Designing a nanobody against immunity protein 53

The target is immunity protein 53 of a polymorphic toxin system from Micromonosporaceae, and the sequence used here may represent a single domain of it. The site of interest spans several beta strands and nearby loops, with a mix of hydrophobic, polar and charged side chains.

Target sequence: MDQYEGRGWLDWWANSSTLLGSAEVTVVITASDTEWNAQAQLISEDDDERDGFAFLCDLDPVFTLRFEDGSTIPVMVHRDSDDLIKLTQRIGPTHRSIDHQIDL

Starting nanobody sequence: EVQLVESGGGLVQPGGSLTLSCAASGFIFFLSSMAWYRQAPGKKRELVAGISNGRSTEYMDSVKGRFTISRDNAKNSVYLQMNSLRAEDTAVYYCARELLSEGDYEYTVDSWGQGTLVTVSS

Folding the sequences together gives this model.
């Protein structure tokens, strides 16, 4: 069983060049051949930053999870009632839909 | 420092089989997307097969049904099982770590191995 506990960033990209939000998290990932399980907590206590993150999650829960070693994985963000964030791996084609691209 | 070391290349007859291995270090392997690429003389390097950290796989059309990519996270290794080899499979095969490109969520190669030569010849 593989495990990671450390820092990460949940990046929300509006298009190929525009990062609208980046939330620093602590993340715990456990993985085996058959299971992948990830939980995260926002590091920031700032209400505006937490509200911005919630807004982006509601708009499109697809984020890129980035690690200190440069690794990235596509995830779906699921917020739960106790501020614990569950992450699931995005399955299939990874293009963000046109409805969620913001032309700036 | 990311290191990717390929092995298992060699000379094989058409219809034969070969298993390539790639030993990885310097990054959190089980979180990474990995791929095999190949480059024949005079041609561009092309994706052969990819495997995500969640074990989702992709294959180029010409190798589907013949090649199988797999990973062993306990050994920090990725493999390419090549069956029913053909002369057109002759190439240098490269192990690669892939990262999501920003914004379009497509994988791009971050790191390459040194390559291992596969020659399919009678």
């Amino acid at each position: 069983m593989d495990q990671y506990e450390g820092r990460g960033w949940l990046d929300w990209w509006a298009n190929s060049s525009t990062l609208l939000g980046s939330a620093e998290v602590t993340v715990v990932i456990t993985a085996s051949d058959t299971e992948w399980n990830a939980q995260a907590q926002l590091i920031s206590e700032d209400d505006d930053e937490r509200d911005g993150f919630a807004f982006l999650c509601d708009l499109d829960p697809v984020f890129t999870l980035r690690f200190e070693d440069g690794s990235t994985i596509p995830v779906m963000v699921h917020r739960d009632s106790d501020d614990l964030i569950k992450l699931t791996q995005r399955i299939g084609p990874t293009h963000r839909s046109i409805d969620h691209q913001i032309d700036l | 420092e990311v290191q990717l070391v390929e092995s298992g290349g060699g000379l094989v007859q058409p219809g034969g089989s070969l298993t390539l291995s790639c030993a990885a270090s310097g990054f959190i392997f089980f979180l990474s997307s990995m791929a095999w690429y190949r480059q024949a003389p005079g041609k561009k390097r092309e994706l052969v097969a990819g495997i995500s950290n969640g074990r989702s796989t992709e294959y180029m059309d010409s190798v589907k049904g013949r090649f199988t990519i797999s990973r062993d996270n306990a050994k920090n290794s990725v493999y390419l099982q090549m069956n029913s080899l053909r002369a057109e499979d002759t190439a240098v095969y490269y192990c690669a770590r892939e990262l999501l490109s920003e914004g379009d969520y497509e994988y791009t190669v971050d790191s390459w191995g040194q390559g291992t030569l596969v020659t399919v010849s009678s």

Nothing here rests on binding measurements: every structure and every outcome is a prediction. Residues are numbered sequentially along each chain, not by an antibody scheme. All substitutions are in the nanobody, whose binding loops are CDR1, CDR2 and CDR3. Each mutant is made from the best design so far and compared with it. At first that is the starting nanobody, which cannot be placed on the target with confidence.

1. What happens when Leu31 to Met in CDR1 is combined with Gly103 to Ser in CDR3? Prediction: The pair is expected to hurt. It puts a more flexible hydrophobic side chain in one loop and a small polar one in the other. Neither design has a reliable position on the target, so contacts cannot explain the result.

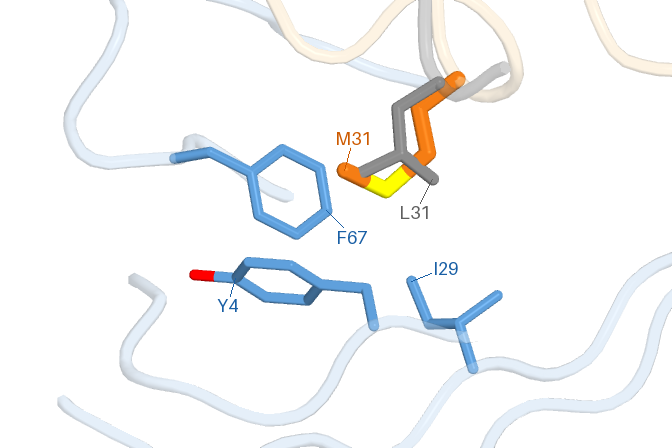
Leu31 to Met near target Tyr4, Ile29 and Phe67, with the old side chain in gray, the new one in orange and target residues in blue. The close-ups each come from a single predicted structure, whose polar contacts are dashed; some don't hold up in repeat predictions, and the text doesn't count them.

2. How does the nanobody fare with Arg97 to Ser and Tyr107 to Phe, both in CDR3? Prediction: The predicted effect is negative. The loop loses a positive charge at one position and a hydroxyl at the other. The complex remains uncertain, and the cost cannot be assigned to either loss.

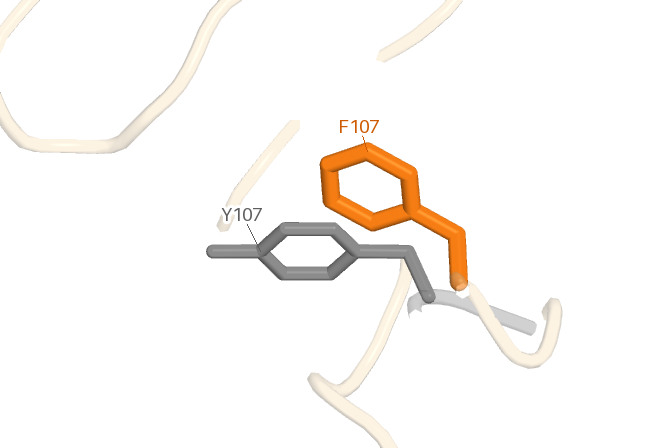
Tyr107 to Phe, with the old nanobody laid onto the new pose and no target residue close enough to draw.

3. What does Phe30 to His do in CDR1? Prediction: This substitution is predicted to be deleterious. Histidine keeps a ring but is smaller and more polar, so the position may prefer a hydrophobic side chain. There is no trustworthy interface at this stage against which to check that inference.

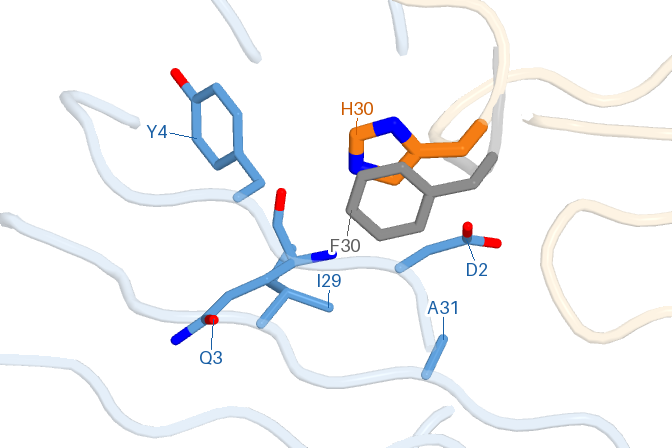
Phe30 to His beside target Asp2, Gln3, Tyr4, Ile29 and Ala31.

4. What is the effect of Gly103 to Ser on its own? Prediction: It is expected to hurt, even with nanobody Leu31 left in place. Glycine allows backbone conformations that other residues adopt poorly, and CDR3 may need that freedom. With the placement still unresolved, no particular contact can be blamed.

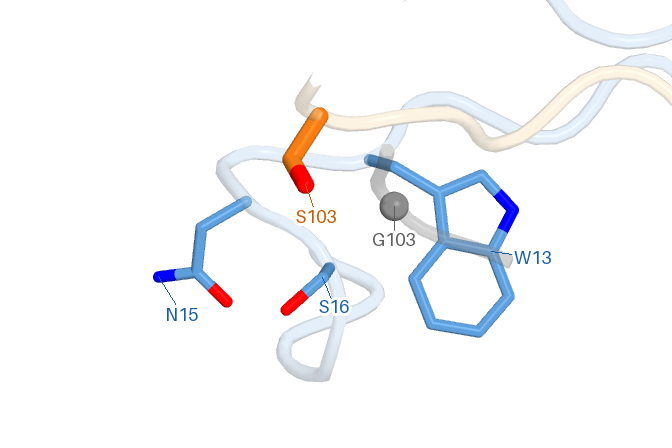
Gly103 to Ser near target Trp13, Asn15 and Ser16.

5. What follows from Arg55 to Tyr in CDR2 together with Gly103 to Gln in CDR3? Prediction: The combination is predicted to be deleterious. A charge gives way to an aromatic ring, and glycine to a long amide. The result fits a preference for glycine at position 103, but the mutant has no dependable pose and either substitution could be responsible.

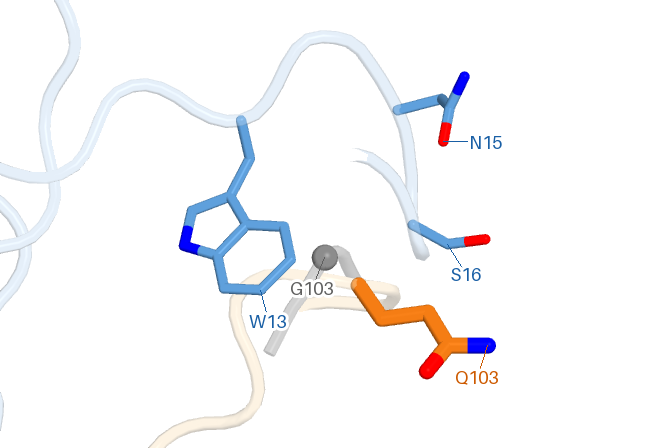
Gly103 to Gln near target Trp13, Asn15 and Ser16.

6. What if Ile28 to Pro in CDR1 accompanies Leu99 to Phe, Glu102 to Phe and Tyr105 to Asp in CDR3? Prediction: The predicted effect is negative, and the starting nanobody remains the best design so far. Proline restricts the CDR1 backbone, while CDR3 has its aromatic and acidic groups rearranged. No credible complex emerges to show which change matters.

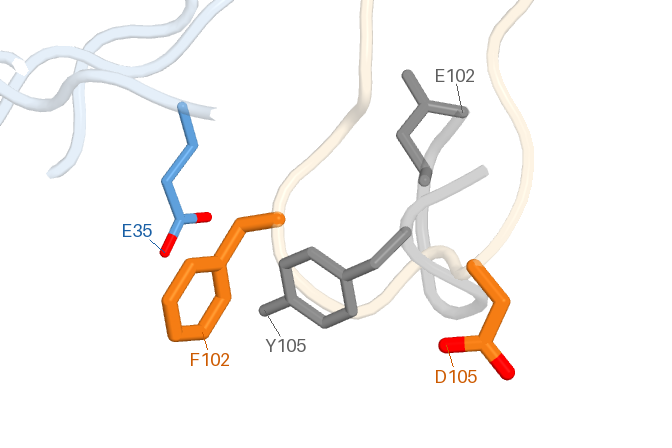
Tyr105 to Asp and Glu102 to Phe with target Glu35, the old nanobody laid onto the new pose.

7. How does Ile28 to Asn in CDR1 compare? Prediction: It is predicted to be neutral and is not carried forward. The model now shows a hydrogen bond from the backbone of nanobody Asn28 to target Asp69. That bond does not use the new amide side chain, and its appearance brings no clear overall gain.

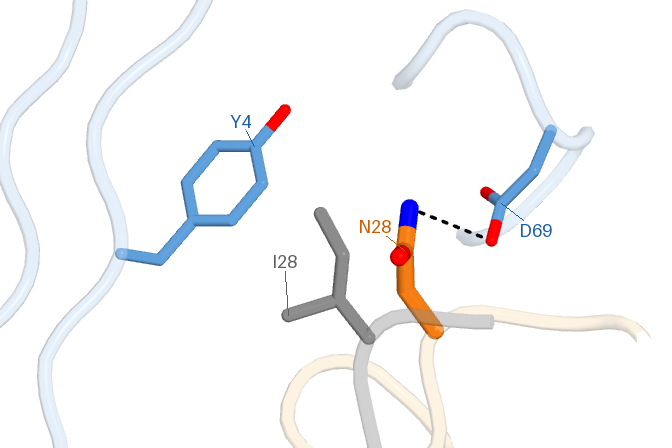
Ile28 to Asn beside target Tyr4 and Asp69.

8. What comes of Gly54 to Asn in CDR2 with Glu102 to Gln in CDR3? Prediction: The pair is predicted to be beneficial, and this mutant becomes the best design so far. Unlike its parent, it has a defined position on the target. Asn54 just grazes target Gln89, and Gln102 rests against target Trp13. A neutral amide may sit more comfortably than a carboxylate beside that aromatic ring, although the two substitutions arrive together and neither can take sole credit.

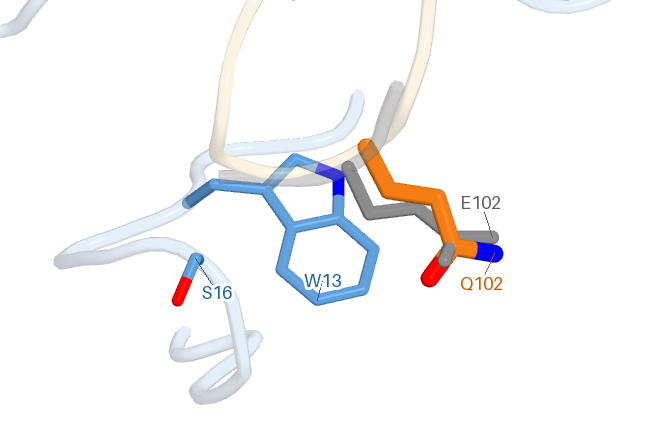
Glu102 to Gln beside target Trp13 and Ser16.

9. With Asn54 and Gln102 in place, what does Ile28 to Phe do? Prediction: It is expected to hurt, so isoleucine stays. Both residues lie against target Tyr4 and Asp69 and make a backbone hydrogen bond to Asp69, but with phenylalanine the nanobody shifts. Its Leu31 loses contact with target Trp36, its Tyr105 moves from target Thr94 to Arg90, and its Tyr107 picks up Thr94. The larger ring may be accommodated only by disturbing the fit elsewhere.

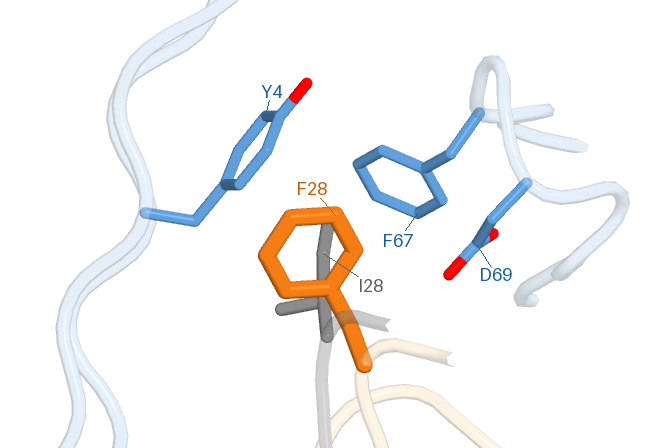
Ile28 to Phe among target Tyr4, Phe67 and Asp69.

10. What is the result of Gln102 to Gly in CDR3? Prediction: The predicted effect is strongly positive, and Gly102 is carried forward. Where glutamine leaned on target Trp13, glycine only brushes Trp13 and Ser16. However, neighboring nanobody Gly103 gains main-chain hydrogen bonds to the backbone of target Asn15 and Ser16, and nanobody Arg97 gains a hydrogen bond to target Ser71. Removing the side chain probably lets the loop bend or approach closely enough to pair backbones, which appears to be worth more than the lost packing.

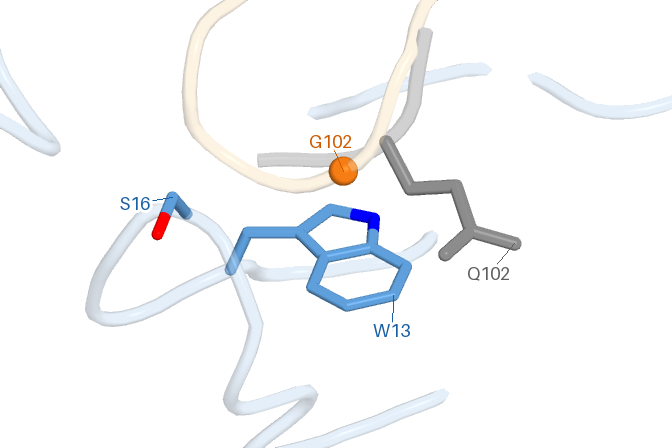
Gln102 to Gly beside target Trp13 and Ser16.

11. How does the design respond to Ser32 to Asn in CDR1, Ser56 to Ile in CDR2, and Leu100 to Ile and Tyr107 to Leu in CDR3? Prediction: The set is expected to help, and all four enter the best design so far. Neither serine had a lasting contact, whereas Asn32 touches and hydrogen bonds to target Ser71, and Ile56 meets target Ile91. Ile100 keeps leucine's contacts with target Thr72, Ile73 and Pro74, including the backbone hydrogen bond to Thr72, and adds Thr64. Leu107 lies against target Arg96, where tyrosine only skimmed Pro74. The bond from nanobody Arg97 to target Ser71 is lost. Matching an amide to a hydroxyl and one hydrophobic side chain to another plausibly contributes, but the individual effects are not separated.

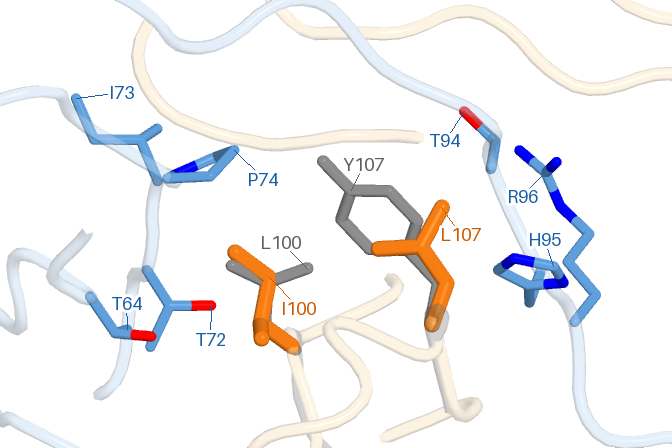
Leu100 to Ile and Tyr107 to Leu, with target residues including Thr64, Thr72, Pro74 and Arg96.

12. What happens on making Ile100 to Leu alone, restoring the earlier residue? Prediction: The reversal is predicted to be neutral, and Ile100 is retained. In this background both isomers contact target Thr64, Thr72, Ile73 and Pro74 and make the same backbone hydrogen bond to Thr72. This strand surface seems to accept either shape, which suggests that the gain in mutant 11 comes from among the other three substitutions.

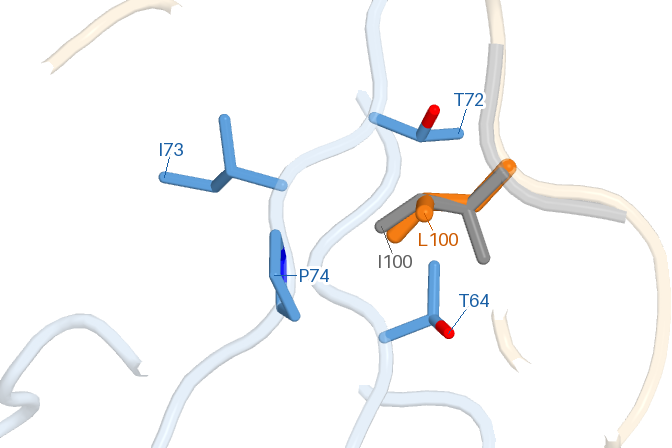
Ile100 to Leu against target Thr64, Thr72, Ile73 and Pro74.

13. What do Ile100 to Gln, Gly103 to His, Asp104 to Asn and Glu106 to His do together in CDR3? Prediction: They are predicted to be strongly deleterious and are discarded. Gln100 keeps the backbone bond to target Thr72, but of four packing partners only Pro74 remains. His103 touches and hydrogen bonds to target Trp13 and Asp60, in place of the backbone pairing with Asn15 and Ser16. Residue 104 loosens its contact with target Ser16, and residue 106 moves from target Arg96 to His95. New bonds from nanobody Tyr105 to target Arg90 and His95 do not compensate. The lost backbone pairing and hydrophobic packing are likely causes, though neither is isolated.

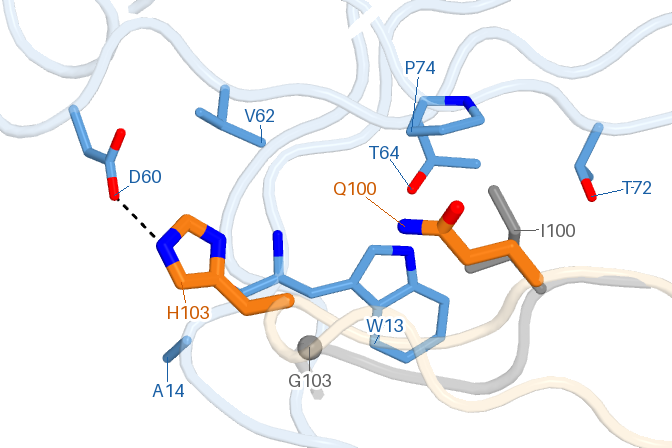
Ile100 to Gln and Gly103 to His, with target residues including Trp13, Asp60, Thr72 and Pro74.

14. What is the effect of Arg55 to Tyr in CDR2 plus Gly102 to Tyr in CDR3? Prediction: The pair is expected to hurt badly, and neither is kept. Tyr55 still touches target Asp33 but cannot replace arginine's salt bridge. Tyr102 makes fuller contact with target Trp13 and Ser16, and nanobody Tyr105 reaches target Arg90, yet nanobody Gly103 loses both backbone bonds to the target. As glutamine apparently did, a large side chain at 102 may hold the backbones apart. The lost charge pair could also account for part of the decline.

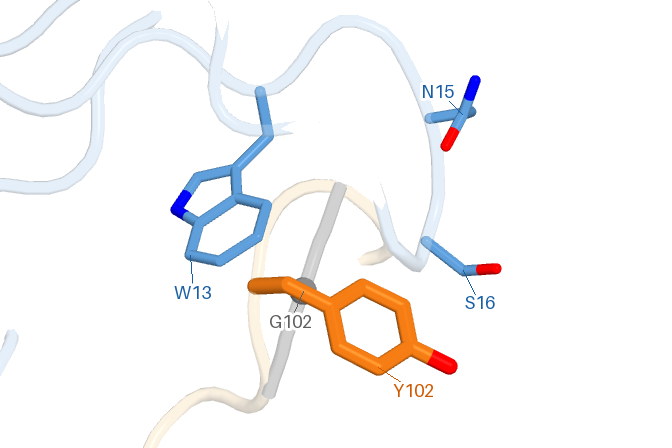
Gly102 to Tyr beside target Trp13, Asn15 and Ser16.

15. How do Leu31 to Phe in CDR1 and Glu98 to Asp in CDR3 affect the design? Prediction: The predicted effect is strongly negative, so the mutant is set aside. Beforehand, Leu31 nestles against target Trp36 and Phe67, and Glu98 lies along target Arg96 in a salt bridge. Afterward, the nanobody can no longer be placed reliably. Each substitution preserves chemical class but alters size: phenylalanine may crowd the aromatic patch, and aspartate may be too short to reach the arginine.

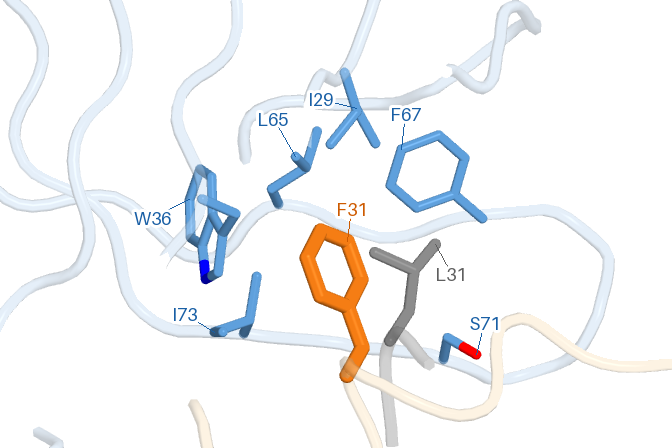
Leu31 to Phe among target residues including Ile29, Trp36, Phe67 and Ile73.

16. What results from Phe27 to Arg in CDR1, Asn54 to Ser in CDR2, and Arg97 to Lys and Ile100 to Leu in CDR3? Prediction: This set is predicted to be highly deleterious and is not adopted. In the parent, Phe27 rests on target Asp69, Asn54 contacts target Gln89, and Arg97 hydrogen bonds to the backbone of target Asp69. The mutant has no convincing pose. Since Ile100 to Leu alone is neutral, suspicion falls on the other three, two of which alter the partners of target Asp69.

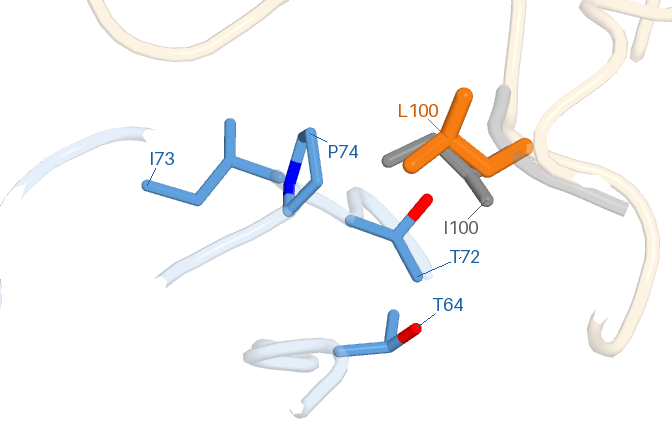
Ile100 to Leu with target Thr64, Thr72, Ile73 and Pro74.

17. What if Asn53 to Ser in CDR2 joins Leu99 to Phe, Gly103 to Asn and Leu107 to Gly in CDR3? Prediction: The combination is expected to hurt greatly. Ser53 preserves the hydrogen bond to target Gln89, but the nanobody settles differently. Residue 99 leaves target Gly70 and Ser71 for Trp13 and Thr72. Asn103 gives up the backbone pairing with target Asn15 and Ser16 and only grazes Val62 and Arg90, while Gly107 loses target Arg96. Nanobody Ile100 and Asp104 also part from target Ile73 and Ser16, respectively. Despite new hydrogen bonds from nanobody Ile100 and Ser101, CDR3 seems to fit less well, and no single substitution can be blamed.

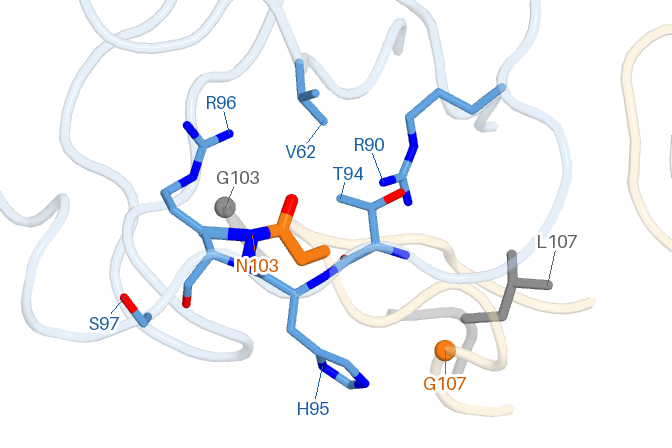
Gly103 to Asn and Leu107 to Gly, with target residues including Val62, Arg90 and Arg96 and the old nanobody laid onto the new pose.

The best design overall is mutant 11, which is predicted to be a large improvement on the start and has a confidently modelled interface. It carries Ser32 to Asn, Gly54 to Asn, Ser56 to Ile, Leu100 to Ile, Glu102 to Gly and Tyr107 to Leu.

Final nanobody sequence: EVQLVESGGGLVQPGGSLTLSCAASGFIFFLNSMAWYRQAPGKKRELVAGISNNRITEYMDSVKGRFTISRDNAKNSVYLQMNSLRAEDTAVYYCARELISGGDYELTVDSWGQGTLVTVSS

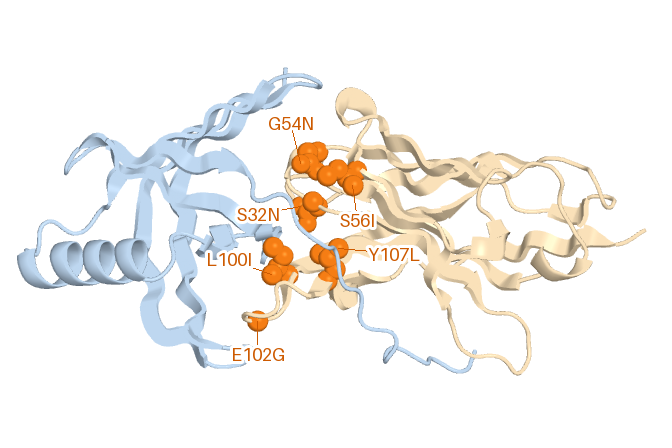
The whole final complex, with the target in pale blue, the nanobody in pale orange and side chains that differ from the start as orange spheres.

What does this target want from a binder? The predictions most clearly favor glycines at nanobody positions 102 and 103, where CDR3 pairs with the backbone of target Asn15 and Ser16. At position 100, either isoleucine or leucine suits the target surface from Thr72 to Pro74. Nanobody Leu99 covers target Gly70 and Ser71, and nanobody Tyr105 lies on target Val62, Phe63 and Pro74. Target Arg96 receives a salt bridge from nanobody Glu98 and packing from Glu106, Leu107 and framework Leu47.

In CDR1, the favored design sets hydrophobic Phe27 and Ile28 against target Asp69, Phe30 near target Tyr4 and Ile29, and Leu31 against target Trp36 and Phe67, with polar Asn32 bonding to target Ser71. CDR2 offers the amides of Asn53 and Asn54 to target Gln89, positive Arg55 to target Asp33, and aliphatic Ile56 to target Ile91. Many of these pairings rest on modelled contacts or grouped substitutions, so their individual worth is uncertain.

Single substitutions argue against phenylalanine at nanobody position 28, histidine at 30, glutamine in place of glycine at 102, and serine at 103. Grouped ones more tentatively warn against extra bulk at 31 or 102, a polar residue at 100, and disturbing either salt bridge or the partners of target Asp69. Throughout, the predictions favor preserving the close backbone fit of CDR3 over adding side-chain contacts that displace it.